The target is a bacterial NUDIX domain-containing protein.

Target sequence: MDCTFKTDEGKFNFRVGALIKDYENGGRGRILMVRNPAERPNVWYSVGGRVQYGETLEEAVLRELKEETGFTCEVERLCALHENFFTANDGTPYHEISGYFLVKMTDELRAIQTGHLTTGGPNGEYLEWIDLNDLEGKTIFPNFFTTVDFSKETGILHFIKHGNDTELRAK

Starting antibody Fv, numbered sequentially along each chain: VH: EVQLQESGPGLVKPSETLSLTCTVSGDTIGNLYWNWIRQPPGRALEWMGYILPLDITKYSLSLRSRITISRDTSKNQYSLRLSSVTAADTAMYYCALLLPGKELKYYWGQGTTVTVSS VL: DIVLTQSPSSLSASVGDRVTITCRASESNKKIVITDLHWFQQKPGKAPKLLIYLVKNLASGVPSRFSGSGSGTDFTLTISSLQPEDFATYYCQQKHGSLFTFGQGTKLEIK

This is the structural model for those sequences.
């Protein structure tokens, strides 16, 4: 059962996401993202999903990584906490909390090809490598995957997003 | 749909190199592990090795000194070379593609028999 | 180097019987946990067919009388009511790290 609930004022979600970054691509590197071209052709989002009742955040992200990449992965650390306050297209307010994990790179992850189908349904989701030197025309969610080099950070960065405004809080 | 066909000599002399090719047809986007698996007559299946995109290879520990797997993407083929063969290498050889993900898939060729005999 | 040991190596059963086949993973002087465990059916002269993937998930087109269970190092394939077409050899396969191995097989024969 997913950690989500409705209120009279909007919906709450608790999610996890994975930062899968390959530094061997040179320059700023590349990140592995998910896209549903039938639904949102210009938006790439993280591997991840809702936390299920009884899971730790690490358990949730490892489950999502296995489901979406097919591989048993390891994480390096929880690297970001993201609070996201937004309104869905149908007008529903959302309060979403997400934990983001830096993933240990492997030969298997690096070998995934852009266009790899993760979901076999009629509106499939695909894994795609995004070159951080070539972001024109692409919306990356969460945006801090492209703006922060987590290899140079320690601890957990805290981001708060209200609509299009994103704030990094000082510790 | 993905289809696989093994090809190569059915008879190889001892101490020579066994060489097989797998021709892959159909949609191959998302097929990640390009495996070779063999089965000696009346015996168990034995995983030999795989090749990934970017030509990353992994081999079983027992065979790694004698085995090479390679891809020719221009022909949509991958191949197996096993050097210094003996009668113990007589087997049915299968190529197989493993697509990992939420709905894991395995695609197998029909297999080809290779006999090591003088 | 992980070894999969299946039990029994062979068995005889009648149509309608409930059949249980086990697969145990071991590695010398190491504690291991296997998550990528698959079951295959193979009939004489044919390539193997995937039955169960990732311990308990039924592959497309496989009858519901087949089920898988287990965790850690001990895994079970169950056929709840044996049918004539189920007489075959069954293999478990695992992936741990980057390497795959198969069990030695279990031959299921008609009594």
């Amino acid at each position: 059962m997913d950690c989500t609930f409705k209120t009279d004022e909007g919906k709450f979600n608790f999610r996890v996401g994975a930062l899968i970054k390959d530094y061997e691509n040179g320059g700023r590197g590349r990140i592995l993202m998910v896209r549903n071209p039938a639904e949102r052709p210009n938006v790439w989002y993280s591997v991840g999903g809702r936390v299920q009742y009884g899971e730790t955040l690490e358990e949730a992200v490892l489950r999502e990584l296995k489901e979406e990449t097919g591989f048993t992965c390891e994480v390096e650390r929880l690297c970001a906490l993201h609070e996201n306050f937004f309104t869905a297209n149908d007008g529903t307010p959302y309060h979403e909390i997400s934990g983001y994990f830096l993933v240990k790179m492997t030969d298997e992850l690096r070998a995934i090809q852009t266009g790899h189908l993760t979901t076999g349904g009629p509106n499939g989701e695909y894994l795609e490598w995004i070159d951080l030197n070539d972001l024109e025309g692409k919306t990356i969610f969460p945006n801090f995957f492209t703006t922060v080099d987590f290899s140079k950070e320690t601890g957990i960065l805290h981001f708060i997003k209200h609509g299009n405004d994103t704030e990094l809080r000082a510790k | 749909e993905v289809q696989l066909q093994e090809s190569g000599p059915g008879l190889v002399k001892p101490s020579e190199t066994l060489s097989l090719t797998c021709t892959v047809s159909g949609d191959t986007i998302g097929n990640l592990y390009w495996n070779w698996i063999r089965q000696p007559p009346g015996r168990a299946l034995e995983w030999m090795g795989y090749i990934l995109p970017l030509d990353i290879t992994k081999y079983s520990l027992s065979l790694r000194s004698r085995i090479t797997i390679s891809r020719d993407t221009s022909k949509n083929q991958y191949s197996l070379r096993l050097s210094s063969v003996t009668a113990a290498d007589t087997a049915m050889y299968y190529c197989a593609l493993l697509l990992p993900g939420k709905e894991l898939k395995y695609y197998w060729g029909q297999g080809t028999t290779v006999t090591v005999s003088s | 180097d992980i070894v999969l040991t299946q039990s029994p190596s062979s068995l005889s059963a009648s149509v309608g019987d409930r059949v249980t086949i086990t697969c145990r993973a071991s590695e010398s002087n190491k504690k291991i946990v296997i998550t990528d465990l698959h079951w295959f059916q193979q009939k004489p002269g044919k390539a193997p067919k995937l039955l169960i993937y990732l311990v308990k998930n039924l592959a497309s087109g496989v009858p519901s009388r087949f089920s898988g269970s287990g965790s850690g190092t001990d895994f079970t394939l169950t056929i709840s009511s044996l049918q004539p077409e189920d007489f075959a050899t069954y293999y478990c396969q695992q992936k741990h790290g980057s390497l795959f191995t198969f069990g030695q097989g279990t031959k299921l024969e008609i009594k």

All structures and outcomes here are computed predictions, not measurements.

## Round 1

What do VH I29N and Y33L do? They are predicted to boost binding and become the baseline. VH Leu33 keeps the tyrosine's packing against target Phe71, while VH Tyr50 takes over hydrogen bonding to target Glu108. VH position 29 makes no steady contact either way, and neither change is tested alone.

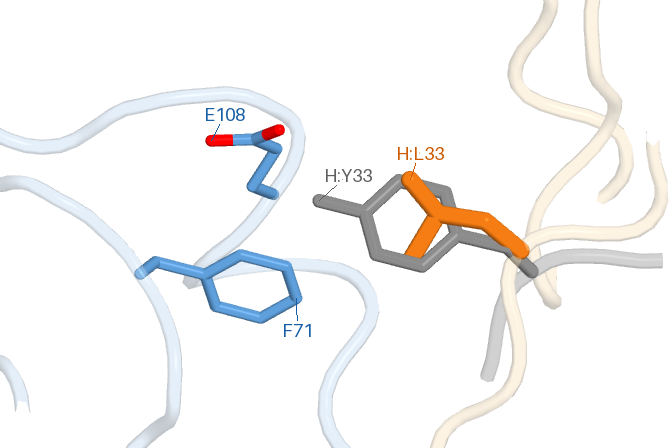
VH Y33L beside target Phe71 and Glu108, with the old side chain gray, the new orange and target residues blue. Each close-up shows one of several predicted models, with close polar atoms joined by dashes; only those that persist from model to model count as bonds in the text.

## Round 2

How about VH L52K and L54V? The pair is predicted to diminish binding sharply, leaving no reliable pose. In the baseline, VH Leu52 rests against target Glu108 and Ala111, while VH Leu54 only grazes the surface. Lysine may suit that packing role poorly.

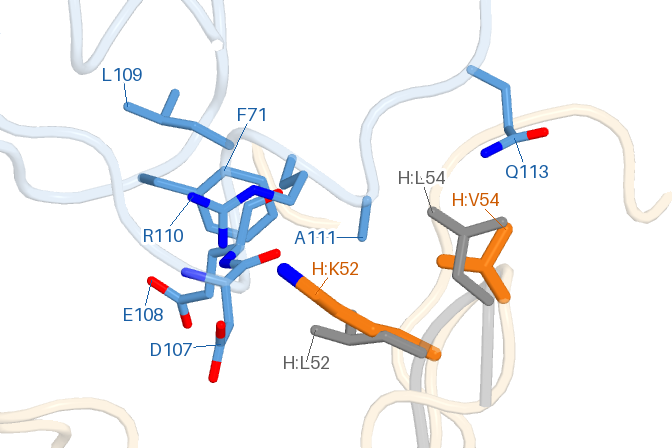
VH L52K and L54V overlaid on the earlier pose, near target Glu108, Arg110, Ala111 and Gln113.

## Round 3

What follows from VL K31Y and I34L? A predicted boost in binding makes this the baseline. Neither old residue had a steady contact. Now VL Leu34 packs against target Lys66 and Glu67, VL Tyr31 brushes target Thr72, and VL Val33 meets target Arg63. The loop probably fits this helix better.

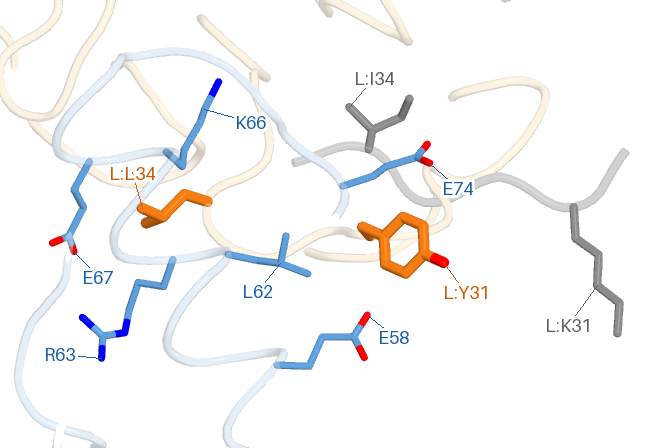
VL I34L and K31Y near target Leu62, Lys66 and Glu67, with the old binder overlaid on the new pose.

## Round 4

How do VH L33Y, VH K102R and VL V33G fare? They are predicted to diminish binding greatly. VH Tyr33 regains its hydrogen bond to target Glu108, but VH Tyr50 loses its own. VH Arg102 reaches target Gly120 but lacks the lysine's backbone bond to target Glu67. VL Gly33 gives up the packing on target Arg63.

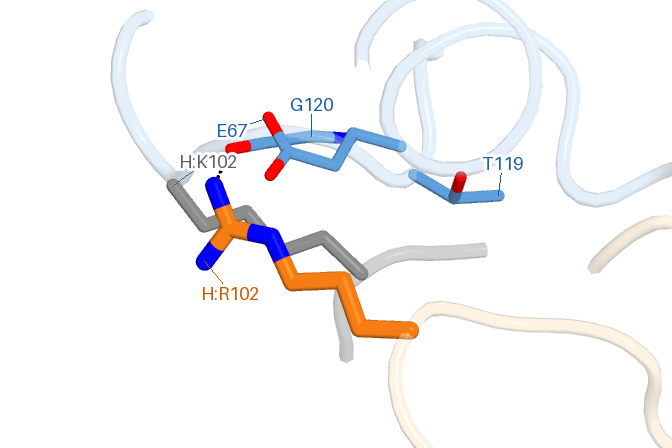
VH K102R with target Glu67, Thr119 and Gly120.

## Round 5

And VH L33Y with VL I32M? Again, binding is predicted to diminish steeply, although VL Met32 adds contacts with target Thr72 and Glu74. As before, VH Tyr33 bonds to target Glu108 in place of VH Tyr50, and VL position 33 leaves target Arg63. The shared tyrosine is a plausible but unproven cause.

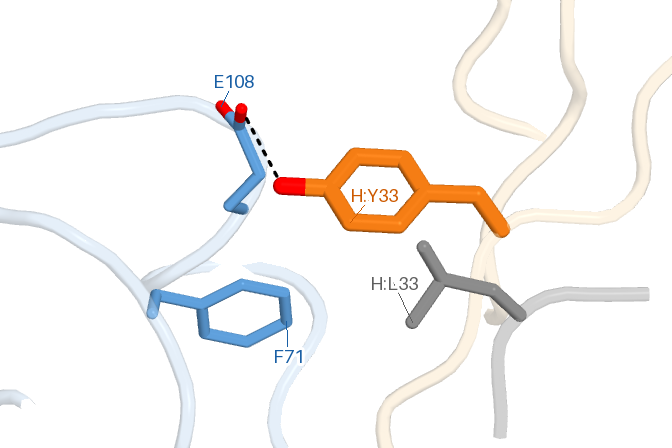
VH L33Y with target Phe71 and Glu108.

## Round 6

What happens with VH L33I, L52Q and P53D? The trio is predicted to diminish binding severely, and no dependable pose emerges. The original side chains cover target Phe71, Glu108, Ala111 and Gln113. Making two of them polar may spoil this largely nonpolar packing.

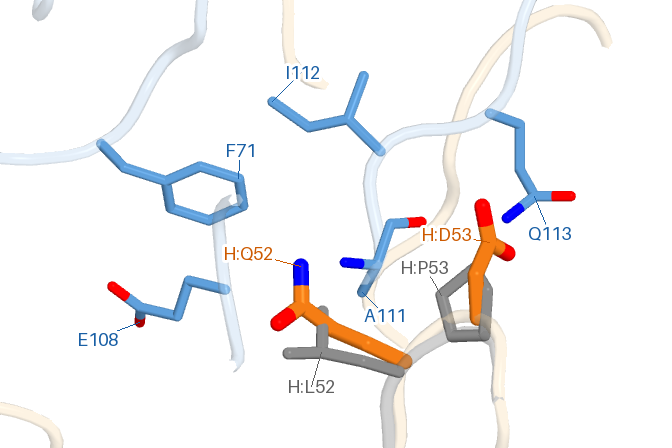
VH L52Q and P53D overlaid on the earlier pose, near target Glu108, Ala111 and Gln113.

## Round 7

What about VH N31M, VH P53G and VL L54I? These are predicted to diminish binding. VH Met31 trades target Ile112 for Phe71 and Ala111, and VL position 54 stays marginal. VH Gly53 largely loses the proline's hold on target Ala111 and Gln113, and VH Leu52 leaves target Glu108, perhaps because the loop loosens.

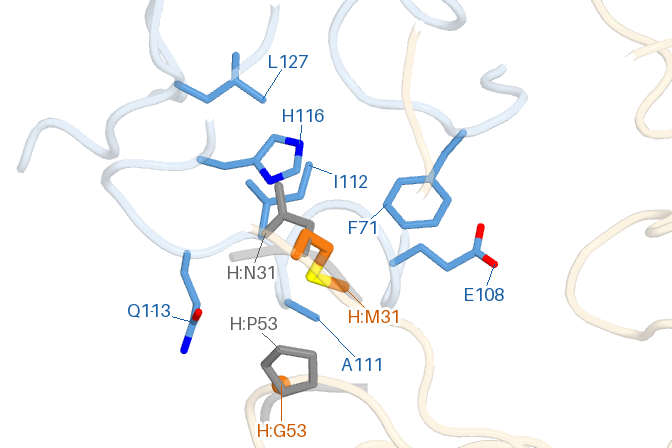
VH N31M and P53G near target Phe71, Ala111, Gln113 and His116.

## Round 8

Where do VH N29S, P100T and K102R lead? To a design predicted to diminish binding. VH Arg102 adds salt bridges to target Glu67 and Glu68, and VH Thr100 still touches target Gly70. However, VH Ser29 loses a faint contact with target Gly115, and VH Asn31 leaves target Ile112. The contacts give no clear explanation.

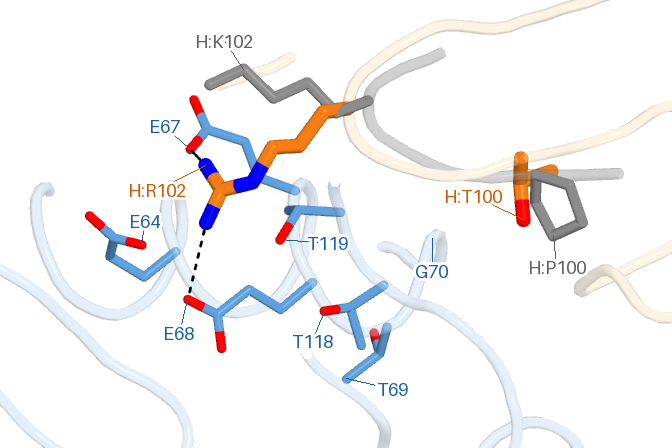
VH K102R and P100T near target Glu67, Glu68, Gly70 and Thr119.

## Round 9

What comes of VH N31K, Y50F and P53S? Binding is predicted to diminish drastically, with no trustworthy pose. Phenylalanine lacks the hydroxyl that bonds to target Glu108. The other changes replace residues packed against target Ile112 and His116, and Ala111 and Gln113, so any of them could matter.

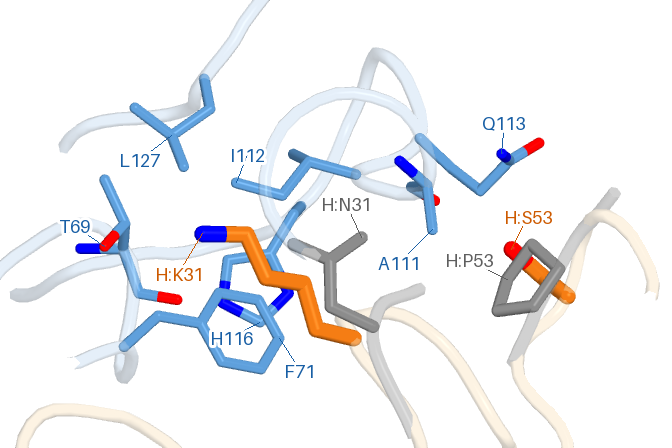
VH N31K and P53S overlaid on the earlier pose, near target Ala111, Ile112, Gln113 and His116.

## Round 10

How does the design respond to VH P100V, K102R and E103K? The set is predicted to boost binding and becomes the baseline. VH Val100 covers target Phe71 as well as Gly70. VH Arg102 keeps the backbone bond to target Glu67 and forms salt bridges with Glu67, Glu68 and Glu125. VH Lys103 only skims target Thr118, though shedding a negative charge near this acidic patch may help.

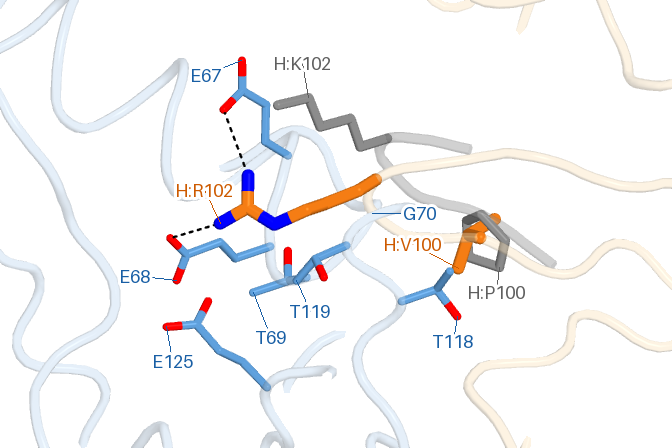
VH K102R and P100V near target Glu67, Glu68, Gly70 and Glu125.

## Round 11

Does VH V100A matter on its own? Yes, it is predicted to diminish binding. Alanine still touches target Gly70 but no longer Phe71, and VH Arg102 loses its packing on target Glu68. Valine's extra nonpolar bulk appears useful here.

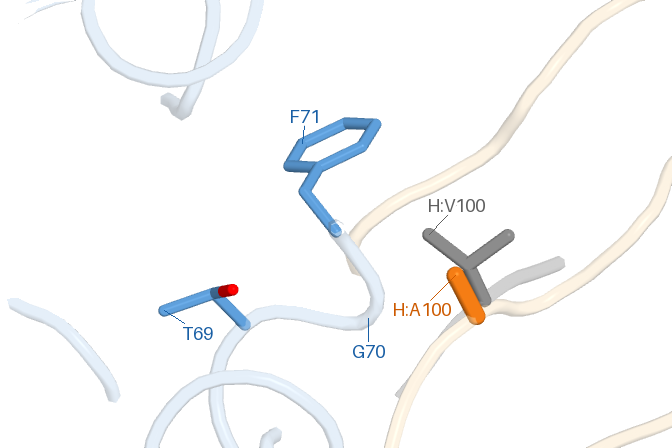
VH V100A with target Thr69, Gly70 and Phe71.

## Round 12

What if VH N31Y accompanies Y50F? Together they are predicted to diminish binding substantially. VH Tyr31 loses the asparagine's light contacts with target Thr69 and Ile112, and VH Phe50 cannot hydrogen bond to target Glu108. New packing by VH Leu32 on target Phe71, Ile112 and His116 apparently fails to compensate.

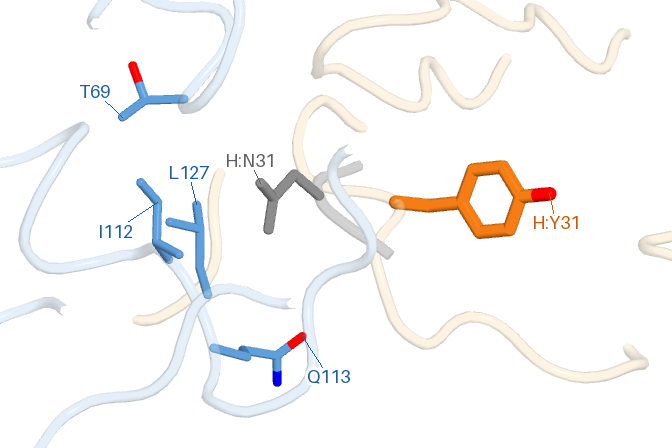
VH N31Y near target Thr69, Ile112 and Gln113.

## Round 13

What do VH N31Y, VH R102N and VL S98R bring? They are predicted to diminish binding heavily, and the pose becomes uncertain. VH Asn31 and VL Ser98 had only glancing contacts. The likeliest cost is at VH position 102, where short, neutral asparagine cannot reproduce arginine's salt bridges.

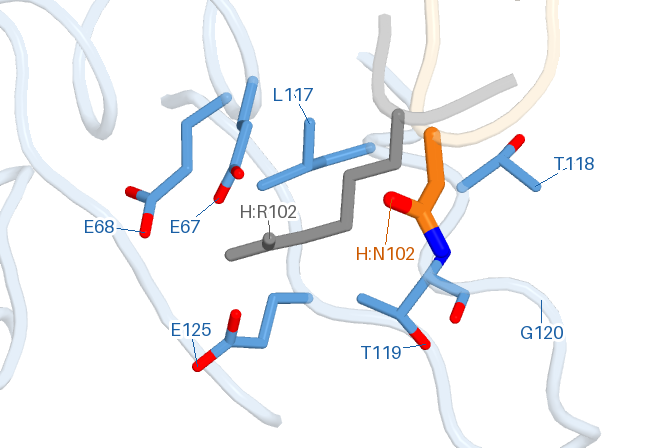
VH R102N overlaid on the earlier pose, near target Glu67, Glu68 and Glu125.

## Round 14

And VH G30S, VH R102P and VL Y31M? This combination is predicted to diminish binding by a wide margin. Lacking both charge and a backbone NH, VH Pro102 loses the salt bridges and the backbone bond to target Glu67. The other changes remove faint contacts with target His116 and Leu62, and VL Ile32 and Val33 lose their packing.

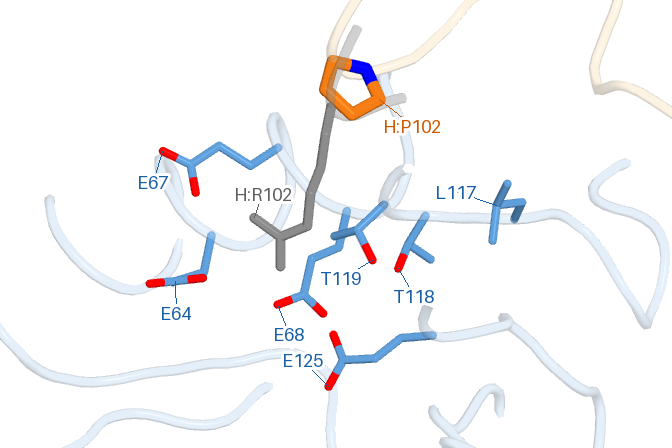
VH R102P near target Glu67, Glu68, Thr118 and Glu125.

## Round 15

What does VH P53I do alone? It is predicted to diminish binding sharply. Isoleucine touches target Ala111 and Gln113 just as proline does, and contacts elsewhere shift little, so they do not explain the drop. Proline's ring may hold the loop in shape.

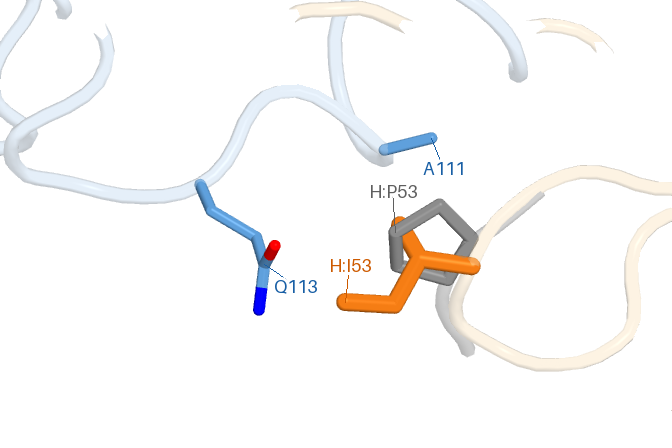
VH P53I with target Ala111 and Gln113.

## Round 16

What about VH T28L? This single change is predicted to boost binding and is kept. Neither side chain steadily touches the target, but VH Asn29 now hydrogen bonds to the target Gly115 backbone, and VH Asn31 packs against target Ile112 and bonds to His116. The effect seems indirect, through the loop's position.

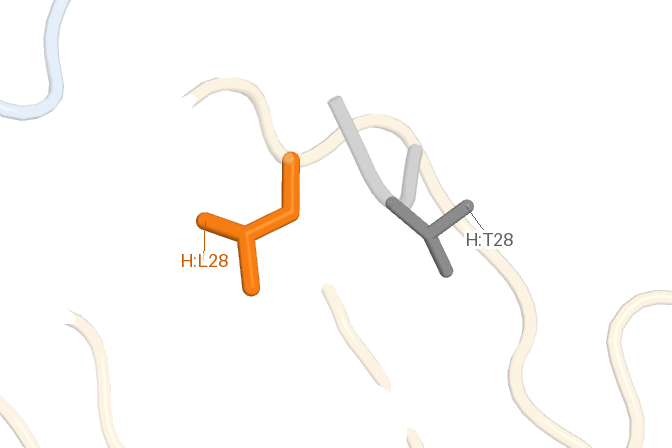
VH T28L, with no target residue close enough to draw.

## The resulting design

The best design carries VH T28L, I29N, Y33L, P100V, K102R and E103K, plus VL K31Y and I34L. It is predicted to bind far better than the start, with a confidently modelled interface.

Final sequence: VH: EVQLQESGPGLVKPSETLSLTCTVSGDLNGNLLWNWIRQPPGRALEWMGYILPLDITKYSLSLRSRITISRDTSKNQYSLRLSSVTAADTAMYYCALLLVGRKLKYYWGQGTTVTVSS VL: DIVLTQSPSSLSASVGDRVTITCRASESNKYIVLTDLHWFQQKPGKAPKLLIYLVKNLASGVPSRFSGSGSGTDFTLTISSLQPEDFATYYCQQKHGSLFTFGQGTKLEIK

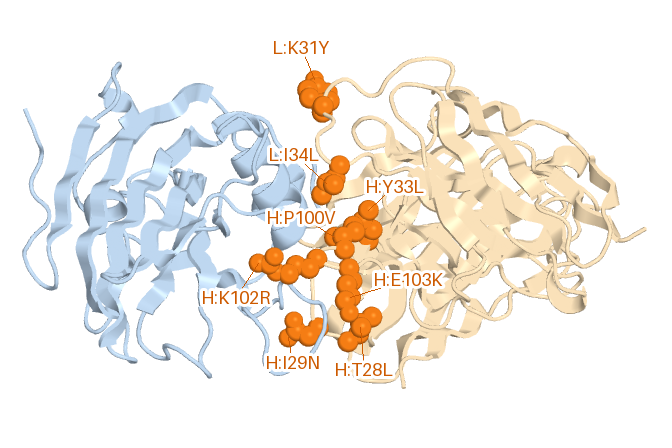
The final complex, with the target pale blue, the binder pale orange and changed side chains as orange spheres.

What does this target want? The predictions favor nonpolar packing by VH Leu33 and Val100 on target Phe71, VH Leu52 and Pro53 around target Ala111, and VL Val33 and Leu34 along the helix bearing target Arg63 and Lys66.

Around these, they favor matched polar partners. VH Arg102 serves target Glu67, Glu68 and Glu125, although it also appears in losing designs. VH Tyr50 and VL Lys95 engage target Glu108, and VL Asp36 pairs with target Lys66. VH Asn29 and Asn31 hydrogen bond to target residues 115 to 117, apparently helped by VH Leu28.

The clearest things to avoid are VH Ala100 and VH Ile53, each tested alone. Combined changes also argue against VH Tyr33, VH Phe50, polar residues at VH 52, and replacing VH Asn31, VH Pro53 or the positive charge at VH 102.